Shaping a minibinder against a Photobacterium acetyltransferase

The starting design is a helical minibinder of 84 residues, modelled against a GNAT family N-acetyltransferase from Photobacterium. All structures and binding outcomes here are computed predictions, with no experimental measurements behind them.

Target sequence: MKLSISQTLTLQPLNLRHAQPLLAAVNASREDLGRFLPWVNTVKAPYQAQAYILARTHSNTAGALWFAIYDGQTFCGVFGIKGIHPVKKVAEIGYWLTIEARGKGIVRQILKEAIAYLTQQTTAKIVELRCHDENKASIAVARHAGARFTGYDESPTKLGKYQISLVDAVD

Starting binder sequence: MSKKELLKKMIKLAKEIKKNPDGDHVELILEILKLRGELAKKIGIEGAAEILDILLPDEIFNDAFYKFTEKYFSKEEVKEFKNV

The two are predicted to dock like this:
Amino acid sequence: MKLSISQTLTLQPLNLRHAQPLLAAVNASREDLGRFLPWVNTVKAPYQAQAYILARTHSNTAGALWFAIYDGQTFCGVFGIKGIHPVKKVAEIGYWLTIEARGKGIVRQILKEAIAYLTQQTTAKIVELRCHDENKASIAVARHAGARFTGYDESPTKLGKYQISLVDAVD
Amino acid sequence: MSKKELLKKMIKLAKEIKKNPDGDHVELILEILKLRGELAKKIGIEGAAEILDILLPDEIFNDAFYKFTEKYFSKEEVKEFKNV
Repeated sequence: MKLSISQTLTLQPLNLRHAQPLLAAVNASREDLGRFLPWVNTVKAPYQAQAYILARTHSNTAGALWFAIYDGQTFCGVFGIKGIHPVKKVAEIGYWLTIEARGKGIVRQILKEAIAYLTQQTTAKIVELRCHDENKASIAVARHAGARFTGYDESPTKLGKYQISLVDAVD
Repeated sequence: MSKKELLKKMIKLAKEIKKNPDGDHVELILEILKLRGELAKKIGIEGAAEILDILLPDEIFNDAFYKFTEKYFSKEEVKEFKNV
């Protein structure tokens, strides 16, 4: 997957050196991030930031790729392909941004590159984002990428599923 | 290993981490994640993730933690967790 998204916007493969800047970012934006991200309240101490990272980098989920987002030298959040379902060929996307990084088209640019990667270099047929109905910013990102609402998931939260087909129409 | 024994071991490891929260716990965290993977085979991926999310908060093991485990474990099993 392309790591240099623009002249200033880069991705770094998620690793333990990101634990300190991740914890600092979560502490600075905790109330806001916690609105839709249940894991936020589990990350309060250094070892918990390490656990956040290791749970993702050691998920054993096929097709998973996780990245720290940087605007220049500033840590902006996390972007990930959570996995690619081996039968359904659905690639689920997850991300979060610091408050300061929002409204700058950051995820829109990264998602464009992730879709290109998934189309060209993987078996994925569908890209999926799951958004809380009240998370209008996340829904807007999904819809701008061309996603269609396809129903709710089976989680207790009942997140809306937004899907993009990666397969060209073949008649 | 049974789902009961998996969670008992996870609690023991989490207690060890919480004794020295500023220490280097990468290996203990990796072992907990391995056990979470085995637990997922017993109670499902979502259930194992929920258990992990309540296991590592910077809080003591309290009545709310044990009550939550009743979602996936019998009351008799939960009594054993309180003795870990």

The binder lays its second helix along a helical stretch of the target. Binder I29 rests against target Y47, A51 and L54, binder L30 against target L54 and H58, and binder L33 against target L54 and A55. Nearby, binder V26 meets target L16. Target Y47 is also surrounded by binder I17, P21 and L56. Each design below mutates the running best, which at first is this starting binder.

The first design makes L56Q in the binder's third helix, where the leucine lies against target Y47 and forms backbone hydrogen bonds with target Y47 and Q48. The predicted verdict is an equivalent binder, so the running best stands. Glutamine gives up those contacts and only brushes target T42, suggesting that they are dispensable in this setting.

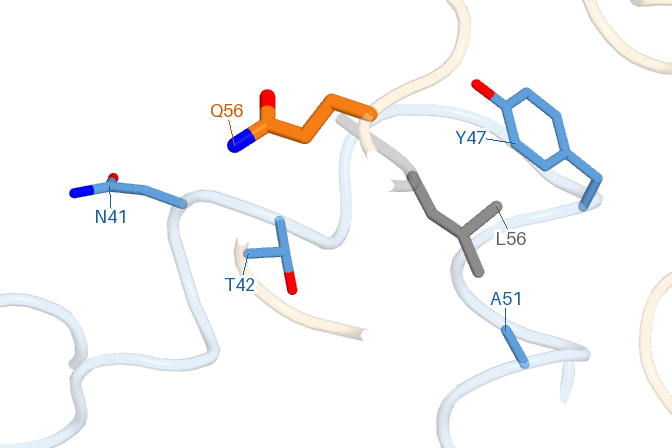
L56Q near target T42, Y47 and A51, with the old side chain in gray, the new one in orange and target residues in blue. The close-ups each come from a single predicted structure, whose polar contacts are dashed; the text goes by what most predictions agree on, which may be fewer bonds.

L30F replaces the second-helix leucine that sits against target L54 and H58. This variant is expected to bind far more weakly than the running best and is dropped. The model cannot place it on the target with confidence. Possibly a rigid aromatic ring is too bulky where the two helices meet.

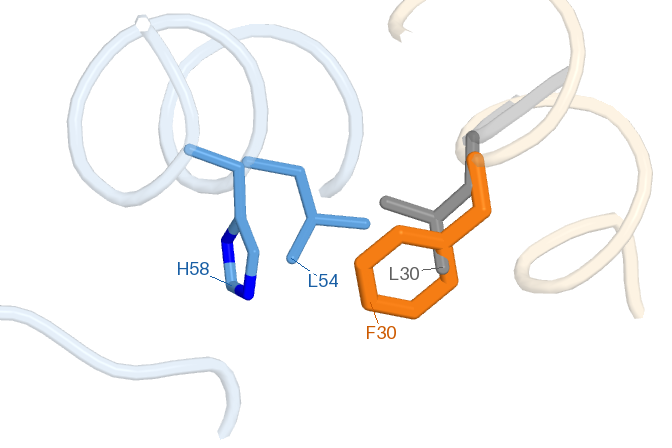
L30F with target L54 and H58.

Next come K18F, E50K and E59L together. Binder K18, in the first helix, grazes target Y47, binder E50 in the third has no lasting contact, and loop residue E59 grazes target K44. Set against the running best, the variant is a far weaker predicted binder and is discarded. No reliable bound arrangement emerges, and neither the faint original contacts nor the combined design identifies the cause.

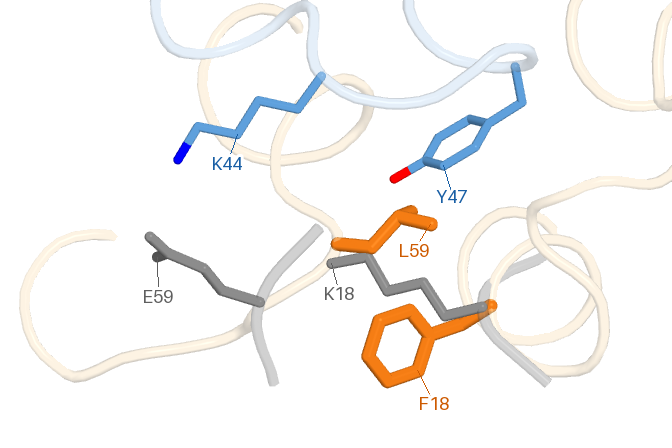
K18F and E59L with target K44 and Y47.

G37N adds a side chain at a second-helix position that has no regular contact with the target. The computed binding call is a gain, and this becomes the running best. Asparagine only skims target N60, but binder R36 now hydrogen bonds to the backbone of target H58, binder H25 meets target Y47, and binder I29 meets target Q50. The benefit may come from a small reseating of the whole helix.

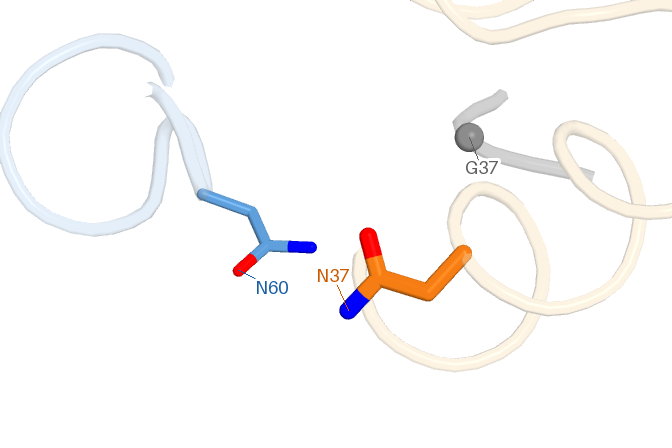
G37N beside target N60.

H25N alters the binder loop histidine that now leans on target Y47 and makes a backbone hydrogen bond with target Q50. The model predicts about the same binding, and histidine stays. Asparagine keeps only a glancing contact with target Y47, so the histidine's interactions probably contribute little.

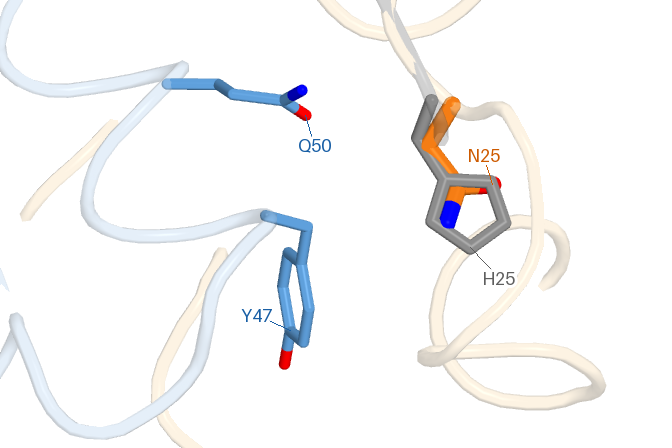
H25N with target Y47 and Q50.

In the same loop, D22W replaces an aspartate that just reaches target P46. The verdict here is impaired predicted binding, and the mutation is left behind. Tryptophan finds no stable partner, while binder I29 loses target Q50. A large hydrophobic ring with nothing to cover may simply disturb the loop leading into the second helix.

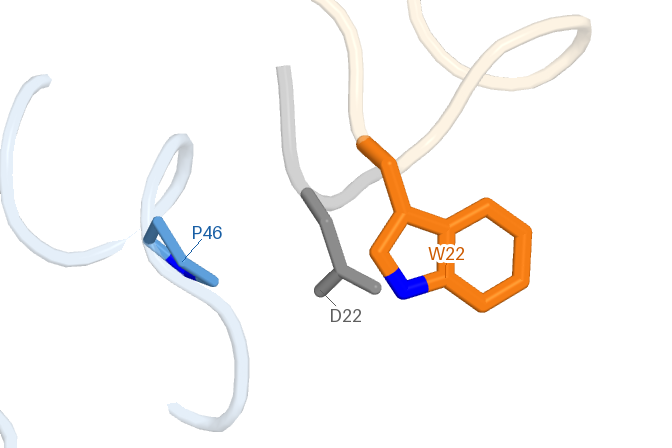
D22W near target P46.

I45K changes a third-helix isoleucine that makes no sustained contact with the target. The variant is expected to bind much more strongly and takes over as the running best, carrying G37N with it. Lysine hydrogen bonds to the backbone of target N60. Its long, flexible chain and terminal amine probably suit this polar target loop, to which isoleucine can offer no side-chain hydrogen bond.

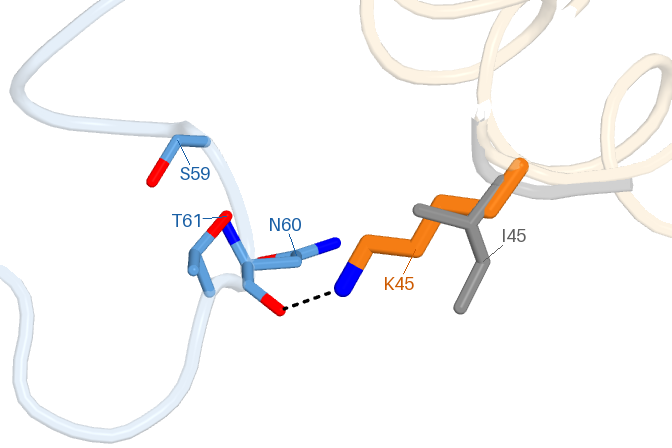
I45K beside target S59, N60 and T61.

E46K reverses the charge of the neighboring binder residue, a glutamate with no consistent target contact in the current model. Compared with the running best, this is predicted to be a far weaker binder, so glutamate is retained. Lysine finds no partner either. Binder I29 shifts from target Q50 to Y47, binder H25 loses target Y47, and binder L52 loses target A51. The local contacts do not explain the loss, though charge can act over longer distances.

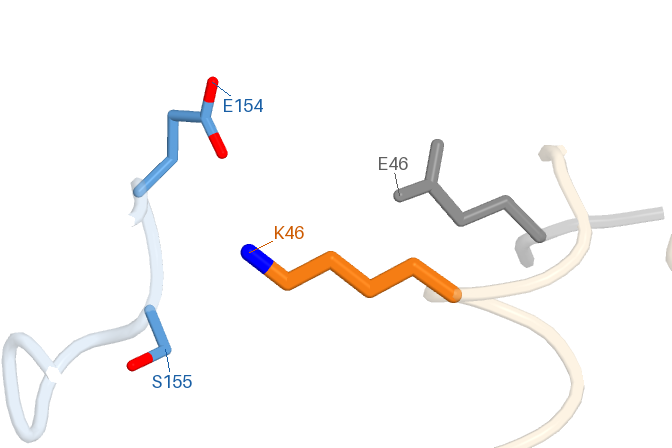
E46K with target E154 and S155.

L56N revisits the binder leucine that rests on target Y47 and has backbone hydrogen bonds with target Y47 and Q48. The predicted call is a large loss, and the design is set aside. Asparagine only brushes target T42 and A51. Binder L52 comes away from target A51 and A55, and binder P57 moves from target T42 to A51. Glutamine shed the same leucine contacts at no evident cost in an earlier background, so this wider displacement is the likelier explanation.

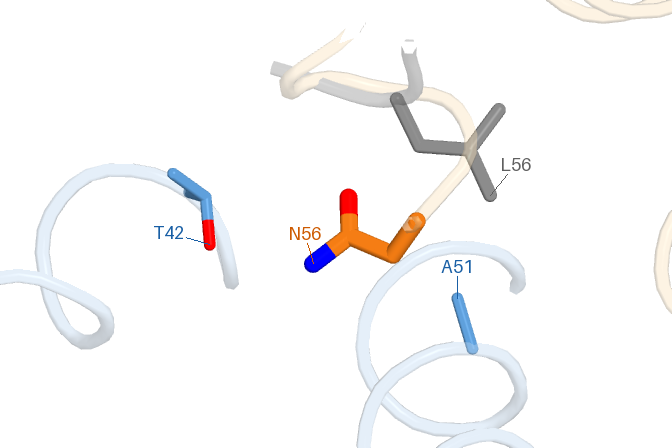
L56N near target T42 and A51, with the old binder laid onto the new pose.

Another design combines L33V, D53P and K71R. Binder L33 lies against target L54, binder D53 in the third helix lightly touches target W39 and T42, and binder K71 in the fourth has no steady partner. The model predicts a stronger interface, and all three mutations enter the running best. Valine nestles against target L54, A55 and H58, proline settles on target T42, and arginine just reaches target P156. Binder R36 now lies against target A55 and moves its hydrogen bond from the backbone of target H58 to that of A55. Binder I29 trades target Q50 for Y47, which binder H25 releases. Compact side chains may let the surfaces sit closer, but no single mutation can take the credit.

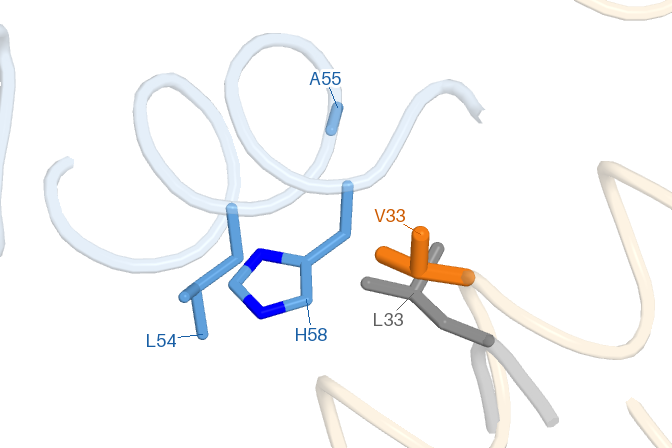
L33V with target L54, A55 and H58.

R71V removes that new arginine, with its slight contact to target P156. The computed verdict is an equivalent binder, and the running best keeps arginine. Valine has no persistent target contact, which suggests that the preceding gain owes more to binder V33, P53 or both.

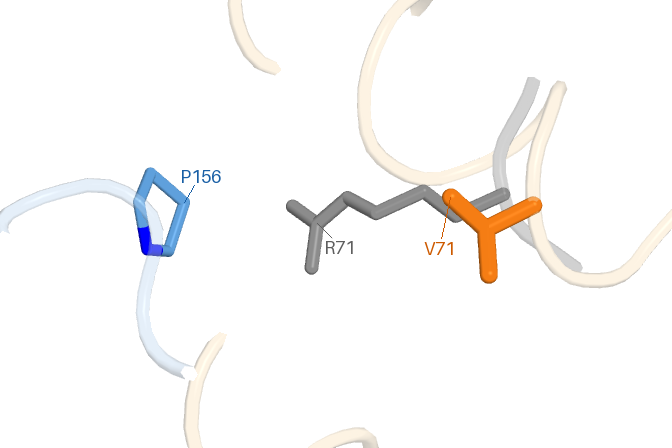
R71V near target P156.

V26S puts a small polar residue in place of the second-helix valine that meets target L16. Binding is expected to be weaker than for the running best, so valine stays. Serine only skims target L16, Q50 and L54, and binder L30 loses target L54. Binder N37 and K45 gain contacts with target N60, but these apparently cannot make up for the loosened hydrophobic patch.

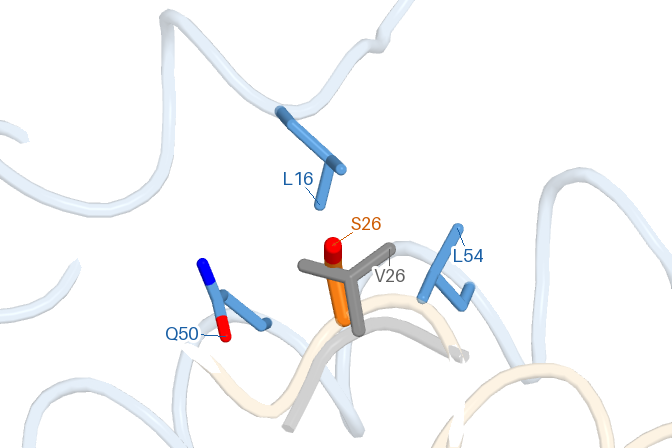
V26S with target L16, Q50 and L54.

V33L, N37G and K45I together restore three starting residues. In the running best, binder V33 contacts target L54, A55 and H58, binder N37 hydrogen bonds to the backbone of target H58 and rests on S59, and binder K45 hydrogen bonds to target T61. Against that design, the variant is a much weaker predicted binder and is not kept. Leucine holds target L54 and A55 but misses H58, while glycine and isoleucine make no lasting contacts. Binder I29 loses target Y47, binder R36 loosens against target A55, and a salt bridge that binder E46 has by now formed with target R130 disappears. The result fits the earlier single-mutation gains at binder positions 37 and 45.

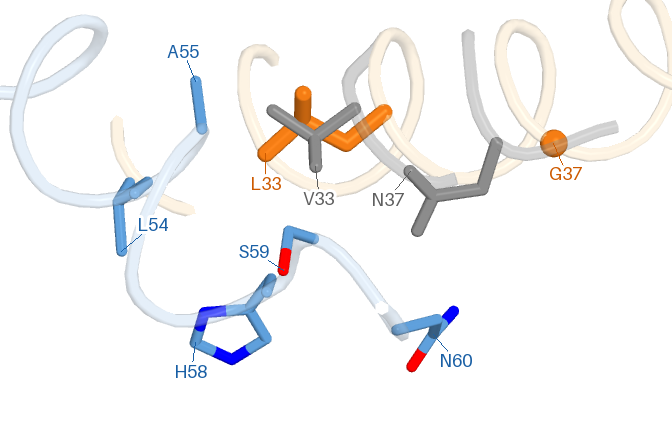
V33L and N37G with target L54, A55, H58, S59 and N60.

L30K, N37K and P53D replace the binder leucine against target L54 and H58, the asparagine at target H58 and S59, and the proline on target T42. The computed call is a large loss, leaving the running best unchanged. Binder K30 keeps only target L54, and binder K37 shifts to target N60. Binder D53 contacts target W39 and T42, hydrogen bonding to the latter, but the links from binder K45 to target T61 and binder E46 to target R130 vanish. Putting charge in the hydrophobic patch could be costly, although the three effects cannot be separated.

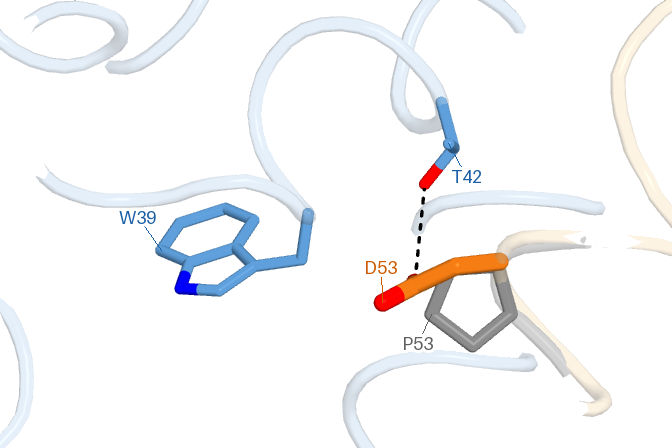
P53D with target W39 and T42.

N37A, L56F and P57S are combined next. Binder N37 engages target H58 and S59, binder L56 makes backbone hydrogen bonds with target Y47 and Q48, and binder loop residue P57 sits on target T42. The model predicts a weakened interface, and none of the three is carried forward. Alanine loses hold of the target, serine only grazes target T42, and binder V33 loses target L54. Phenylalanine lies against target Y47 and A51 and retains the backbone bond with target Q48. Binder L52 gains target A55, and binder D58 forms a salt bridge with target K44. These additions evidently fail to offset the losses, though which mutation matters most is unclear.

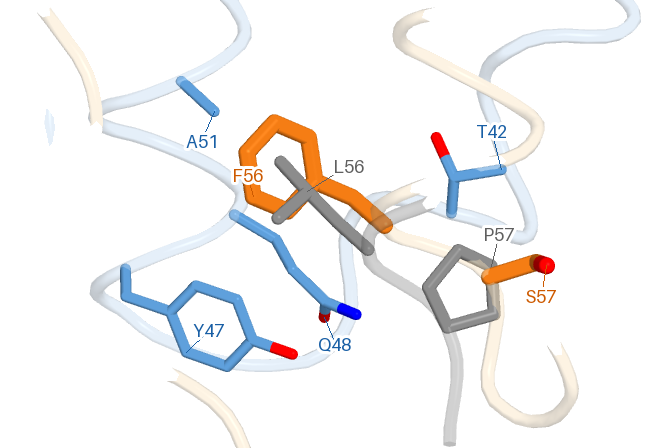
L56F and P57S with target T42, Y47, Q48 and A51.

N37L, K45M and E46D change the binder's polar cluster. Binder N37 contacts target H58 and S59, binder K45 bonds to target T61, and binder E46 pairs with target R130 while lying near the like-charged target E92. The predicted verdict is a severely impaired binder, and the design is dropped. Leucine rests on target N60, methionine only brushes target S59 and T61, and aspartate has no stable partner. Nonpolar side chains cannot supply the former hydrogen bonds, and aspartate may be too short to reach target R130, but the shares of the loss are unknown.

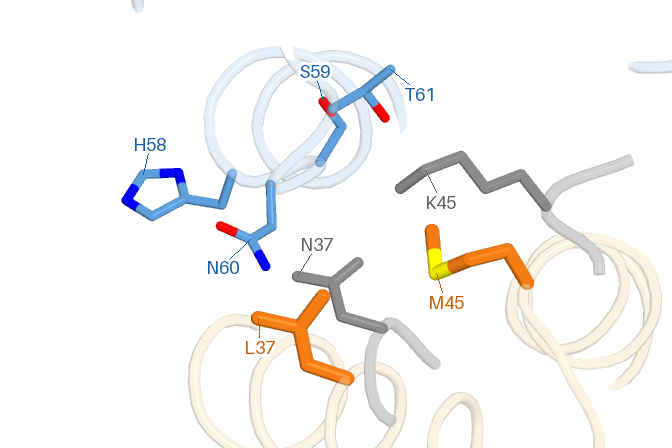
N37L and K45M with target H58, S59, N60 and T61.

The best design overall carries L33V, G37N, I45K, D53P and K71R. It is predicted to bind far better than the starting design, with a confidently modelled interface.

Final binder sequence: MSKKELLKKMIKLAKEIKKNPDGDHVELILEIVKLRNELAKKIGKEGAAEILPILLPDEIFNDAFYKFTERYFSKEEVKEFKNV

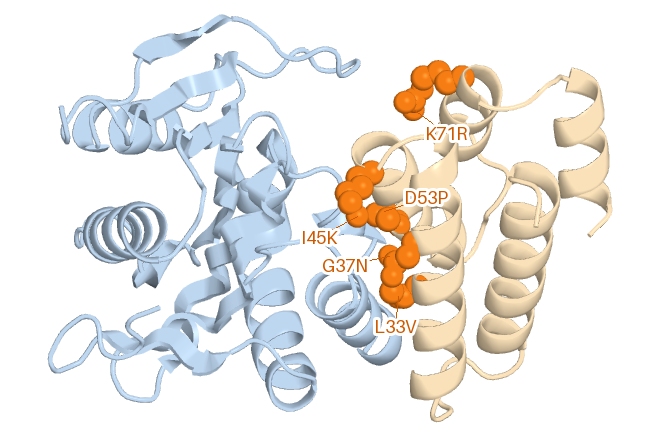
The whole final complex, with the target in pale blue, the binder in pale orange and side chains that differ from the start as orange spheres.

For this target, the predictions favor a hydrophobic face of modestly sized side chains. Binder V26 covers target L16, while binder I29, L30 and V33 follow the target helix through Y47, A51, L54, A55 and H58, with binder I17 and P21 flanking target Y47. Binder P53 and P57 cover target T42, and binder L56 contributes backbone hydrogen bonds to target Y47 and Q48. Support for V33 and the two prolines comes only from combined mutations.

Beside that face, the predictions favor hydrogen-bonding side chains directed at target H58 and the following loop through T61. Binder N37 and especially K45 have the clearest support. Binder R36 bonds to the backbone of target A55, and binder position 46 does best as glutamate, paired with target R130. Binder positions 25 and 71 tolerate the substitutions tried. The models argue against bulky aromatics at binder positions 22 and 30, serine at 26, lysine at 46 and asparagine at 56, and against stripping the polar groups from 37 and 45.